User: How can a binder grip a mostly helical surface where small alanines offer little to hold, with glutamates to one side and arginines along it? The site belongs to a DUF1893 domain-containing protein from Clostridia, and the binder is an 81-residue minibinder.

Target: MNQMIELAKQKLSEGFSCVAARDGAVLAARSGRGIAPLLALYEETPELLRGASVADKVIGRAAATVLVMAGAREVYGEIMSVHGAEQLRAHGIACTFGTEVPRIDNRAKDGMCPMEQSSFTGETAEENYASLRAFIAARDARLAAAEKK

Starting binder: NKPFEEVFETLVKYSGKPKLAANILQEAMKSEEFQEFFVEETRERIKSGKVSKRLIKLLRIAVENVKKPEIYEELLKLAES

Computed backbone of the complex, before any changes:
């Protein structure tokens, strides 16, 4: 059993939402909504995720896309979608979960989360990541405009 | 507005992938300010003769993916004429 994933899961239970461990140590532990802390880790300090054991509260295909791009060694999700697990396994990343769900839904629960939808649009992880970033840019532009009201 | 310009250019770039473009468009169109920007930018491109095949594809995606498509239908007709 991988000691690093158990160390990361322990930190998750302490109230963090995204934890990376490698080489006997927790390298990052973040809290935040959705994919934001994972995405920030990848974009700001990707070296902390490469070859790491990563535990996260909710892993859909969007989070799995980032973890593939980062080169994570193994992944645990308290909640993991079938789509997230599929993408991780297709790229040789071992994954486990507390609860597997068929998909990650939007807040209204009347369809798939739009961020998740963006992660299905390409044939490669690189294309899916680019699509995900494009969606996030549109959301951020909308939110920035709303703040100026 | 630079963020809106970037989103618009991204939408034009992805017009060849209608599902992705629609997803991005619907998120951006939740902003009334972006709706206004989209219309004005499209009109400016039509007026200046800068109508690309990708812009036409984007307009078709907008017609198919917004709740009130009338203005985008008008823009599409103008762009194709």
């Amino acid at each position: 059993m991988n000691q690093m994933i158990e160390l990361a899961k322990q930190k998750l239970s302490e109230g963090f939402s995204c934890v990376a461990a490698r080489d006997g140590a927790v390298l990052a532990a973040r809290s935040g909504r959705g994919i934001a802390p994972l995405l920030a880790l990848y974009e700001e300090t990707p070296e902390l995720l490469r070859g790491a054991s990563v535990a996260d509260k909710v892993i859909g295909r969007a989070a799995a896309t980032v973890l593939v791009m980062a080169g994570a060694r193994e992944v645990y999700g308290e909640i993991m979608s079938v789509h997230g697990a599929e993408q991780l396994r297709a790229h040789g990343i071992a994954c486990t979960f507390g609860t597997e769900v068929p998909r990650i839904d939007n807040r209204a629960k009347d369809g798939m989360c739009p961020m998740e939808q963006s992660s299905f649009t390409g044939e490669t992880a690189e294309e899916n990541y680019a699509s995900l970033r494009a969606f996030i840019a549109a959301r951020d532009a909308r939110l920035a405009a709303a703040e100026k009201k | 507005n630079k963020p809106f310009e970037e989103v618009f250019e991204t939408l034009v770039k992805y017009s060849g992938k209608p599902k992705l473009a629609a997803n991005i468009l619907q998120e951006a169109m939740k902003s009334e300010e972006f709706q206004e920007f989209f219309v004005e930018e499209t009109r400016e491109r039509i007026k200046s003769g800068k109508v690309s095949k990708r812009l036409i594809k984007l307009l078709r995606i907008a017609v198919e993916n917004v709740k009130k498509p009338e203005i985008y239908e008008e823009l599409l007709k103008l762009a194709e004429s």

Model: It has to fit closely against a shallow nonpolar patch while accommodating the charges around it. Every structure here is computed, and every outcome is a model's assessment of the interface, not a measurement. At the start, the binder's first helix lies along the target's Ala134, Ala138, Ala141 and Ala145, while its second reaches from target Ser118 to Arg142. Residues numbered above 81 always belong to the target.

User: What does Leu20Lys do in the binder's second helix?

Model: Predicted affinity falls sharply. Leu20 rests against target Thr121 and Ser131, whereas Lys20 lies by Glu123 and Glu127 without forming a salt bridge. The binder shifts, and its first helix loses contacts with Ala138, Ala141 and Ala145. Nearby acids apparently cannot compensate for the lost leucine packing, so the starting sequence remains the working design.

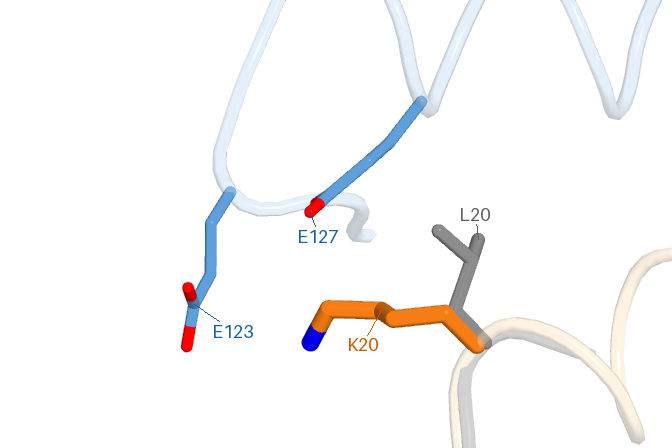
Leu20Lys beside target Glu123 and Glu127, with the old binder laid onto the new pose, the old side chain gray, the new one orange and target residues blue. The close-ups each come from a single predicted structure, whose polar contacts are dashed; the text counts only contacts that most of the models share.

User: What about Glu27Lys, further along that helix?

Model: This is predicted to diminish binding greatly. Glu27 lies against Phe135, Ala138 and Arg139 and forms a salt bridge with Arg142. With lysine, the binder cannot be placed reliably. The likely cause is that attraction to the arginine becomes repulsion.

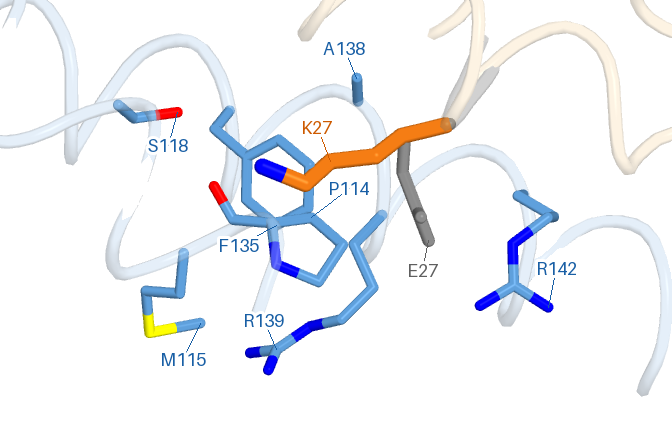
Glu27Lys laid onto the earlier pose, near target Phe135, Arg139 and Arg142.

User: And Glu33Ala, in the third helix?

Model: Predicted binding is reduced. Glu33 pairs with target Lys149, while alanine makes no lasting contact. The first helix also slides from Ala141 and Ala145 toward Ala134, suggesting that the salt bridge helps hold the starting arrangement. Glu33 stays.

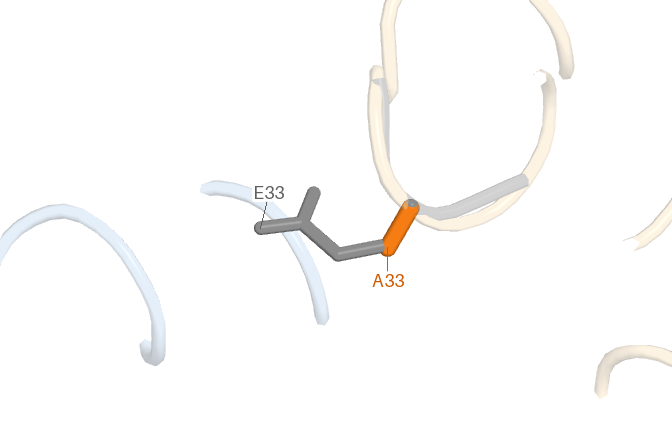
Glu33Ala, with the old binder laid onto the new pose and no target residue near enough to draw.

User: How does a candidate combining Glu27Lys, Ala28Ile and Lys30Arg in the second helix fare?

Model: Its predicted affinity falls, though less than with Glu27Lys alone. Lys27 meets Ser118 and Phe135 but lacks the bridge to Arg142, which Arg30 only grazes. Ile28 covers Ala137 and Ala138, and in the shifted pose binder Glu6 pairs with Arg133. These gains may soften the charge reversal, but none of the edits is kept.

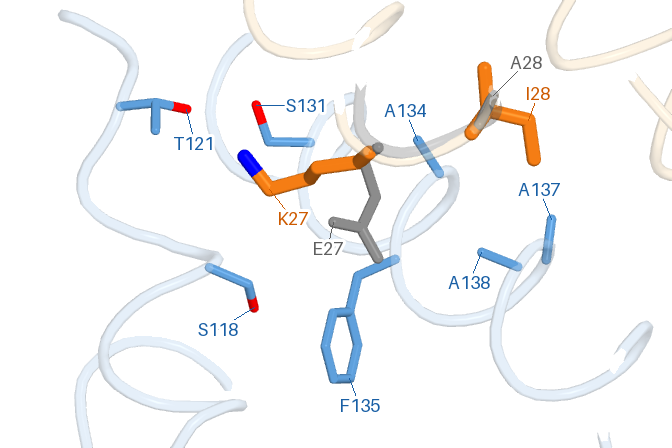
Glu27Lys and Ala28Ile near target Ser118, Phe135, Ala137 and Ala138, with the old binder laid onto the new pose.

User: What about Phe4Met in the first helix, with Ile24Met and Lys30Phe in the second?

Model: Predicted binding is greatly reduced. In the working design, Phe4 covers Ala141 and Ala145, Ile24 sits on Ala134, and Lys30 lies along Arg142. This candidate has no dependable placement. Flexible methionines may fit the alanines poorly, but the loss cannot be assigned to one edit.

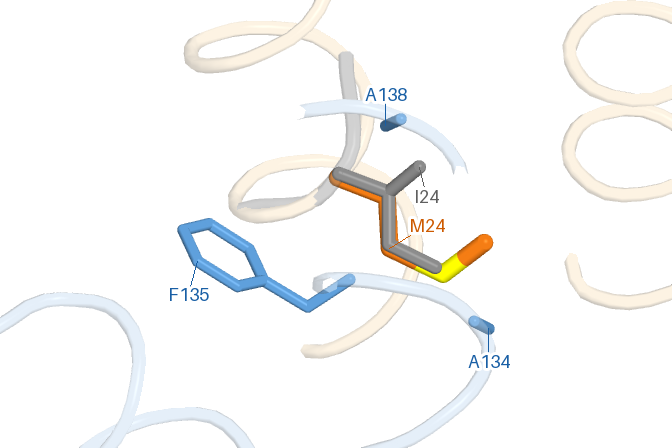
Ile24Met laid onto the earlier pose, beside target Ala134, Phe135 and Ala138.

User: What happens with Glu27Asp?

Model: Predicted affinity rises, and this becomes the working design. Aspartate is one methylene shorter, yet keeps the Phe135 contact and the Arg142 salt bridge, adding a backbone hydrogen bond with that arginine. As the binder shifts, Glu6 pairs with Arg133 and the charge of Lys30 moves away from Arg142, although Phe4 leaves Ala145 and Leu20 leaves Ser131. The shorter acid seems to allow a better alignment of charges.

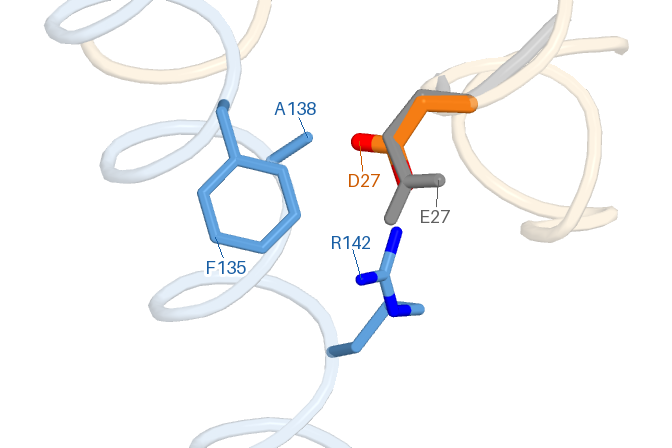
Glu27Asp near target Phe135, Ala138 and Arg142, with the old binder laid onto the new pose.

User: And Asn23Phe, one helical turn earlier?

Model: It is predicted to boost binding. In the working design, Asn23 makes a hydrogen bond to Thr121. Phenylalanine trades that for packing across Gln117, Ser118, Thr121 and Phe135, probably burying more surface than the small amide can. Binder Lys19 also gains a hydrogen bond to the Phe120 backbone, and Leu20 regains Ser131. Phe23 is carried forward with Asp27.

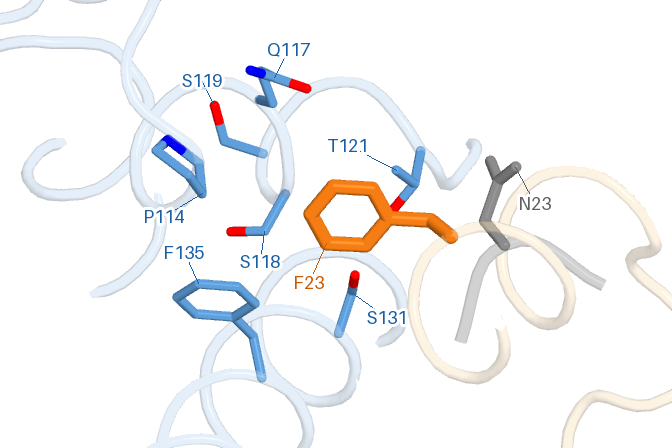
Asn23Phe among target Gln117, Ser118, Thr121 and Phe135.

User: How about Phe4Val and Lys30Arg, together with Lys17Gln in the loop between those helices?

Model: Predicted affinity falls steeply. Lys17 forms salt bridges with Glu123 and Glu127, whereas neutral glutamine only touches and hydrogen-bonds to Glu127. Val4 scarcely reaches Ala141, which the phenylalanine covers, and Arg30 brings positive charge close to Arg142. Each is a plausible cost, but their shares are unknown.

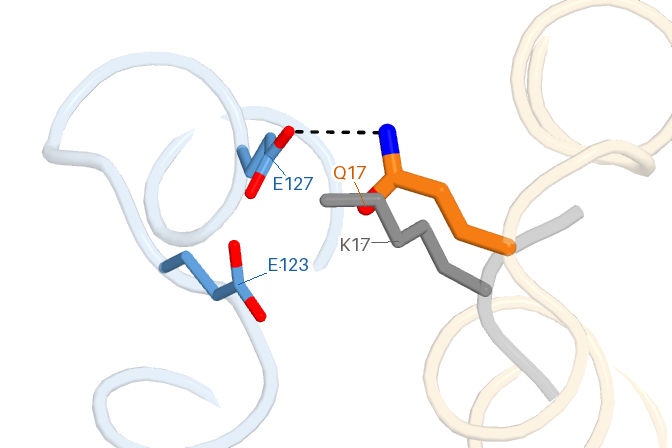
Lys17Gln beside target Glu123 and Glu127.

User: What does Leu20Arg do?

Model: Predicted binding is much reduced. Leucine now nestles against Thr121, Glu127 and Ser131, and with arginine no trustworthy arrangement emerges. Together with the lysine result, this suggests that the spot suits nonpolar packing better than a positive charge, despite the neighboring glutamate.

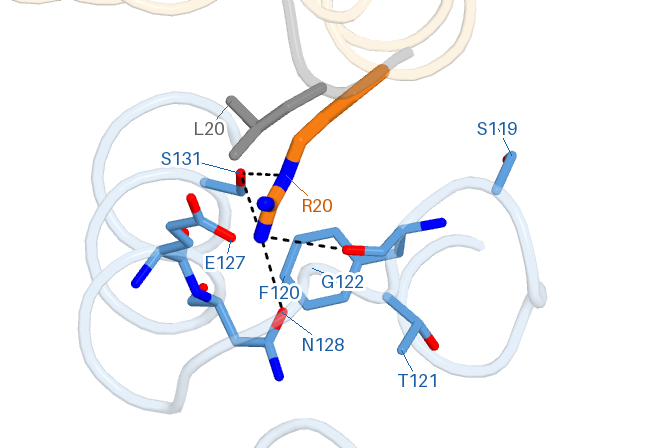
Leu20Arg near target Thr121, Gly122, Glu127 and Ser131.

User: And Pro3Asp, at the beginning of the first helix?

Model: Predicted binding is essentially unchanged. Pro3 touches Ala141, and aspartate touches Ala137 as well. Binder Thr10 picks up Ala130 and Lys17 settles against Glu127, so extra contacts need not mean a better design. This position appears tolerant, and the working design keeps proline.

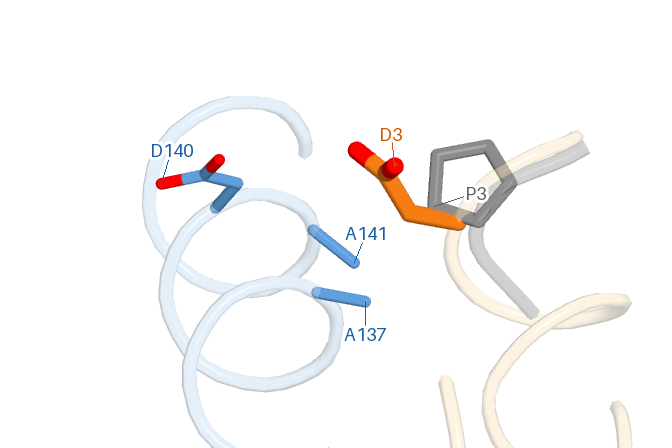
Pro3Asp beside target Ala137, Asp140 and Ala141.

User: What about Lys30Gln alone?

Model: The edit is predicted to diminish binding severely. Lys30 only brushes Arg142, and glutamine has no steady partner. Elsewhere, Phe23 loses Phe135 and Lys19 loses its hydrogen bond to Phe120. The local contacts do not explain so large an effect.

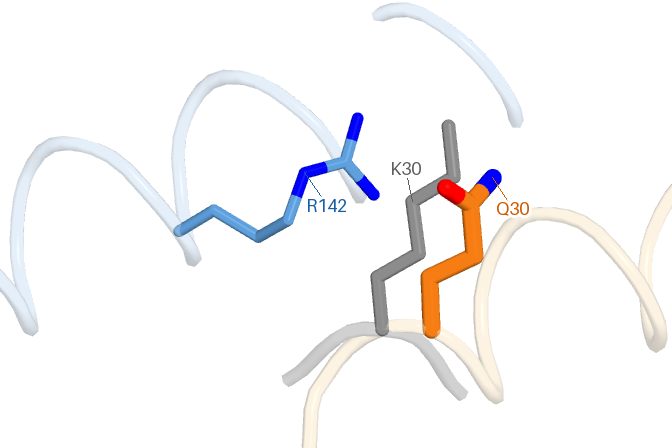
Lys30Gln near target Arg142.

User: How do Phe4Val, Phe23Ala and Asp27Gln behave together?

Model: There is a large fall in predicted affinity, and the binder's position becomes uncertain. The edits remove the ring on Ala141, the ring spanning Gln117 to Phe135, and the charge that pairs with Arg142. Losing packing and a salt bridge at once probably leaves too little to locate the binder.

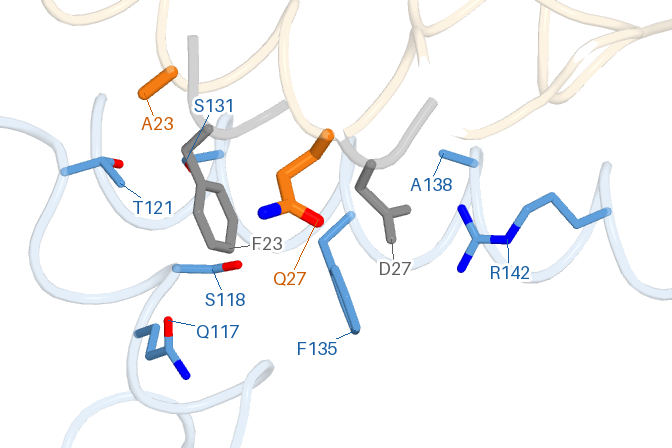
Phe23Ala and Asp27Gln near target Gln117, Ser118, Phe135 and Arg142.

User: What of Pro3Asp, Asp27Lys and Ala28Val?

Model: Predicted binding is strongly reduced. Lys27 only skims Gln117, Ala138 and Arg142, with no salt bridge. Val28 gains packing against Ala134 and Ala138, but binder Val7 loses Ala137 and Ala138, and Thr10 loses Ala134. Since Pro3Asp alone is neutral and lysine at 27 is harmful in the starting binder, the charge reversal is the leading suspect, though valine may contribute.

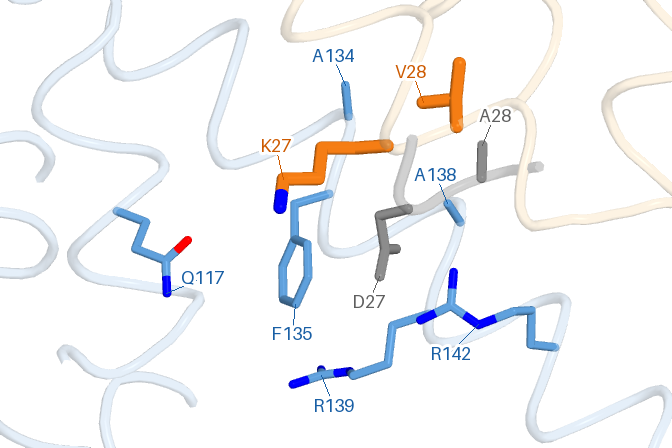
Asp27Lys and Ala28Val near target Gln117, Ala134, Ala138 and Arg142.

User: What does Leu20Asn give?

Model: Predicted affinity drops a long way. Asparagine is close to leucine in size but polar, and the candidate has no reliable pose to replace the packing on Thr121, Glu127 and Ser131. Positive charge therefore seems not to be the only problem at position 20: lysine, arginine and asparagine all replace a nonpolar tip.

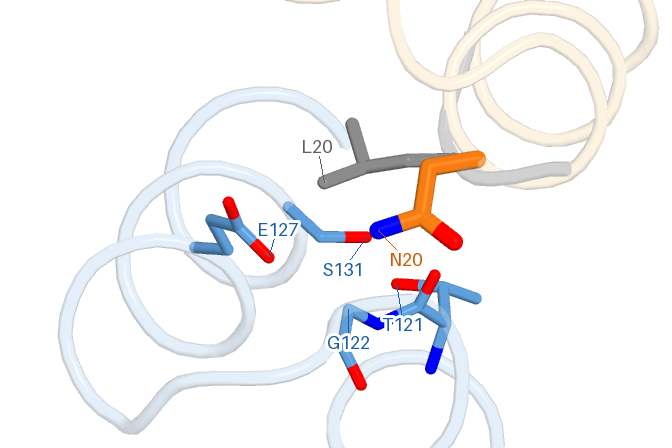
Leu20Asn laid onto the earlier pose, near target Thr121, Gly122, Glu127 and Ser131.

User: And Val7Leu in the first helix, with Asp27Ser and Ala28Ser?

Model: Together they are predicted to diminish binding markedly. Leu7 meets Ala134 in place of valine's Ala137 and Ala138, and both serines make only glancing contact. Ser27 cannot supply the salt bridge to Arg142, while Pro3 and Thr10 lose contacts with target alanines. Both the missing acid and the disturbed helix packing may matter.

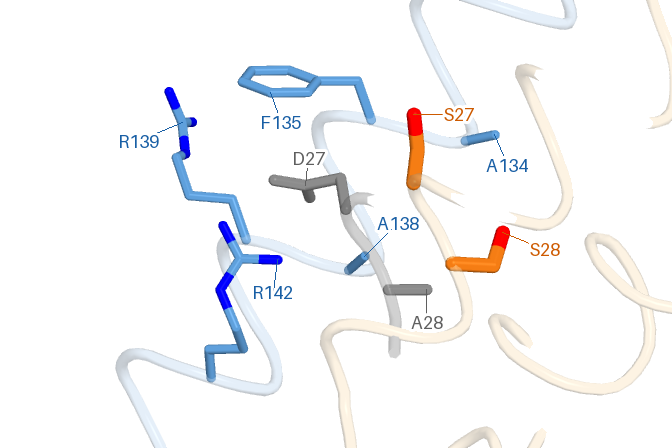
Asp27Ser and Ala28Ser near target Ala134, Phe135, Ala138 and Arg142.

User: What happens with Phe4Met and Tyr14Glu in the first helix, plus Phe23Gln?

Model: Predicted binding is far weaker, with no convincing placement. Three aromatic rings disappear: Phe4 from Ala141, Tyr14 from Glu127 and Ala130, and Phe23 from the patch around Phe135. Glu14 would also put an acid beside Glu127. Repulsion and lost packing are both reasonable explanations, and this candidate cannot separate them.

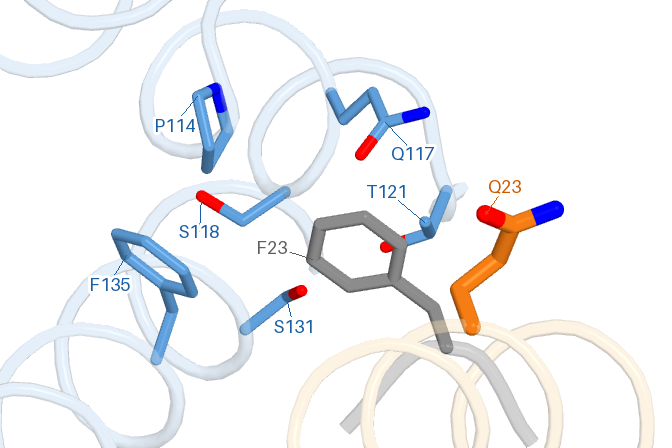
Phe23Gln among target Gln117, Ser118, Thr121 and Phe135.

User: How about Pro3Asn, with Leu20Met and Ala21Val in the second helix?

Model: Predicted binding is improved, and all three edits enter the working design. Asn3 touches Ala137 as well as Ala141. Met20 keeps Thr121 and Glu127 and reaches Gly122, while Phe23 takes over the Ser131 contact. Val21, like the alanine before it, has no stable target contact. Methionine's long nonpolar chain plausibly fits where polar tips do not, but no edit is isolated, so the gain belongs to the set.

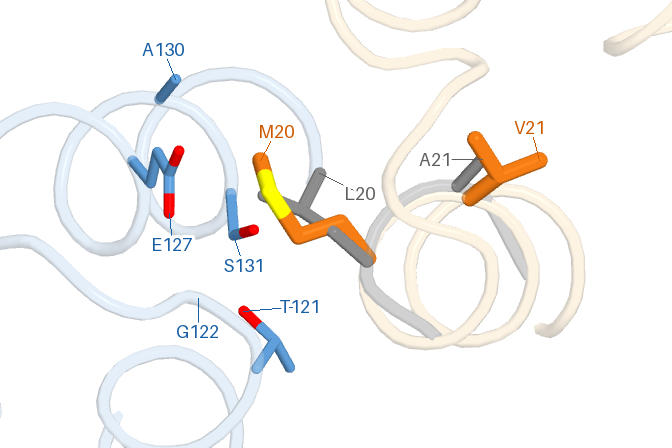
Leu20Met and Ala21Val near target Thr121, Gly122, Glu127 and Ser131.

User: And Thr10Ile in the first helix, with Met20Val and Phe23Asn?

Model: Predicted affinity falls heavily, and the binder moves to a different surface. Ile10 meets target Glu47 instead of Ala130 and Ala134, Val20 just grazes target Thr45 and Leu48, and Asn23 has no lasting partner. Shrinking both side chains that cover Thr121 may undo the original fit, although Thr10Ile could also contribute. The edits are dropped.

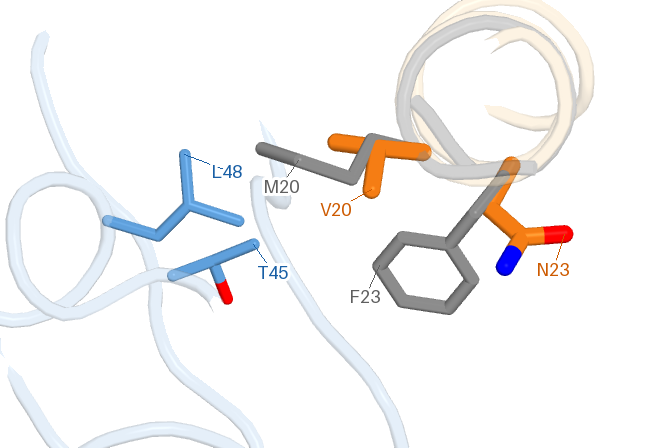
Phe23Asn and Met20Val with target Thr45 and Leu48, the old binder laid onto the new pose.

User: Which design comes out best overall?

Model: The one carrying Pro3Asn, Leu20Met, Ala21Val, Asn23Phe and Glu27Asp. Its predicted binding is greatly improved over the start, and its interface is modelled with confidence.

Final binder: NKNFEEVFETLVKYSGKPKMVAFILQDAMKSEEFQEFFVEETRERIKSGKVSKRLIKLLRIAVENVKKPEIYEELLKLAES

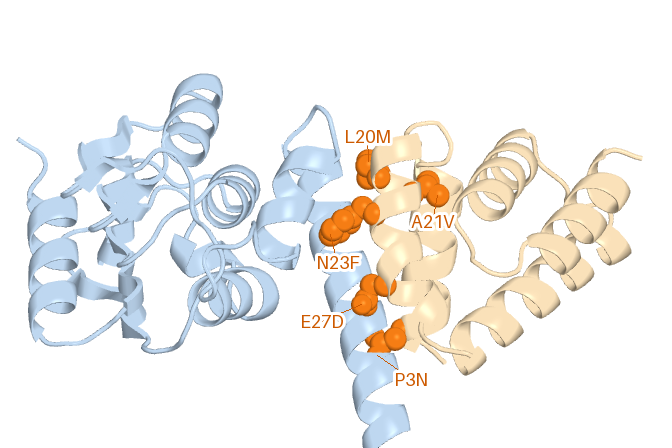
The whole final complex, with the target pale blue, the binder pale orange and side chains that differ from the start as orange spheres.

User: So what does this target want from a binder?

Model: The predictions favor a second helix with a sizeable nonpolar side chain, leucine or methionine, at 20 against Thr121, a phenylalanine at 23 spanning Ser118 and Phe135, and an acid at 27, preferably aspartate, paired with Arg142. Single edits support the importance of each of these positions.

In the best model, binder Phe4, Val7, Thr10, Tyr14 and Ile24 cover the target's alanines, while Glu6 pairs with Arg133 and Lys17 with Glu123 and Glu127. Their individual worth is less certain, since the evidence comes from contacts or combined edits. Position 3 accepts small polar residues.

The predictions also favor keeping Lys30, for unclear reasons, and Glu33, at least in the starting pose. They disfavor polar or positive side chains at 20, removing or reversing the charge at 27, and combinations that strip aromatic rings from the interface.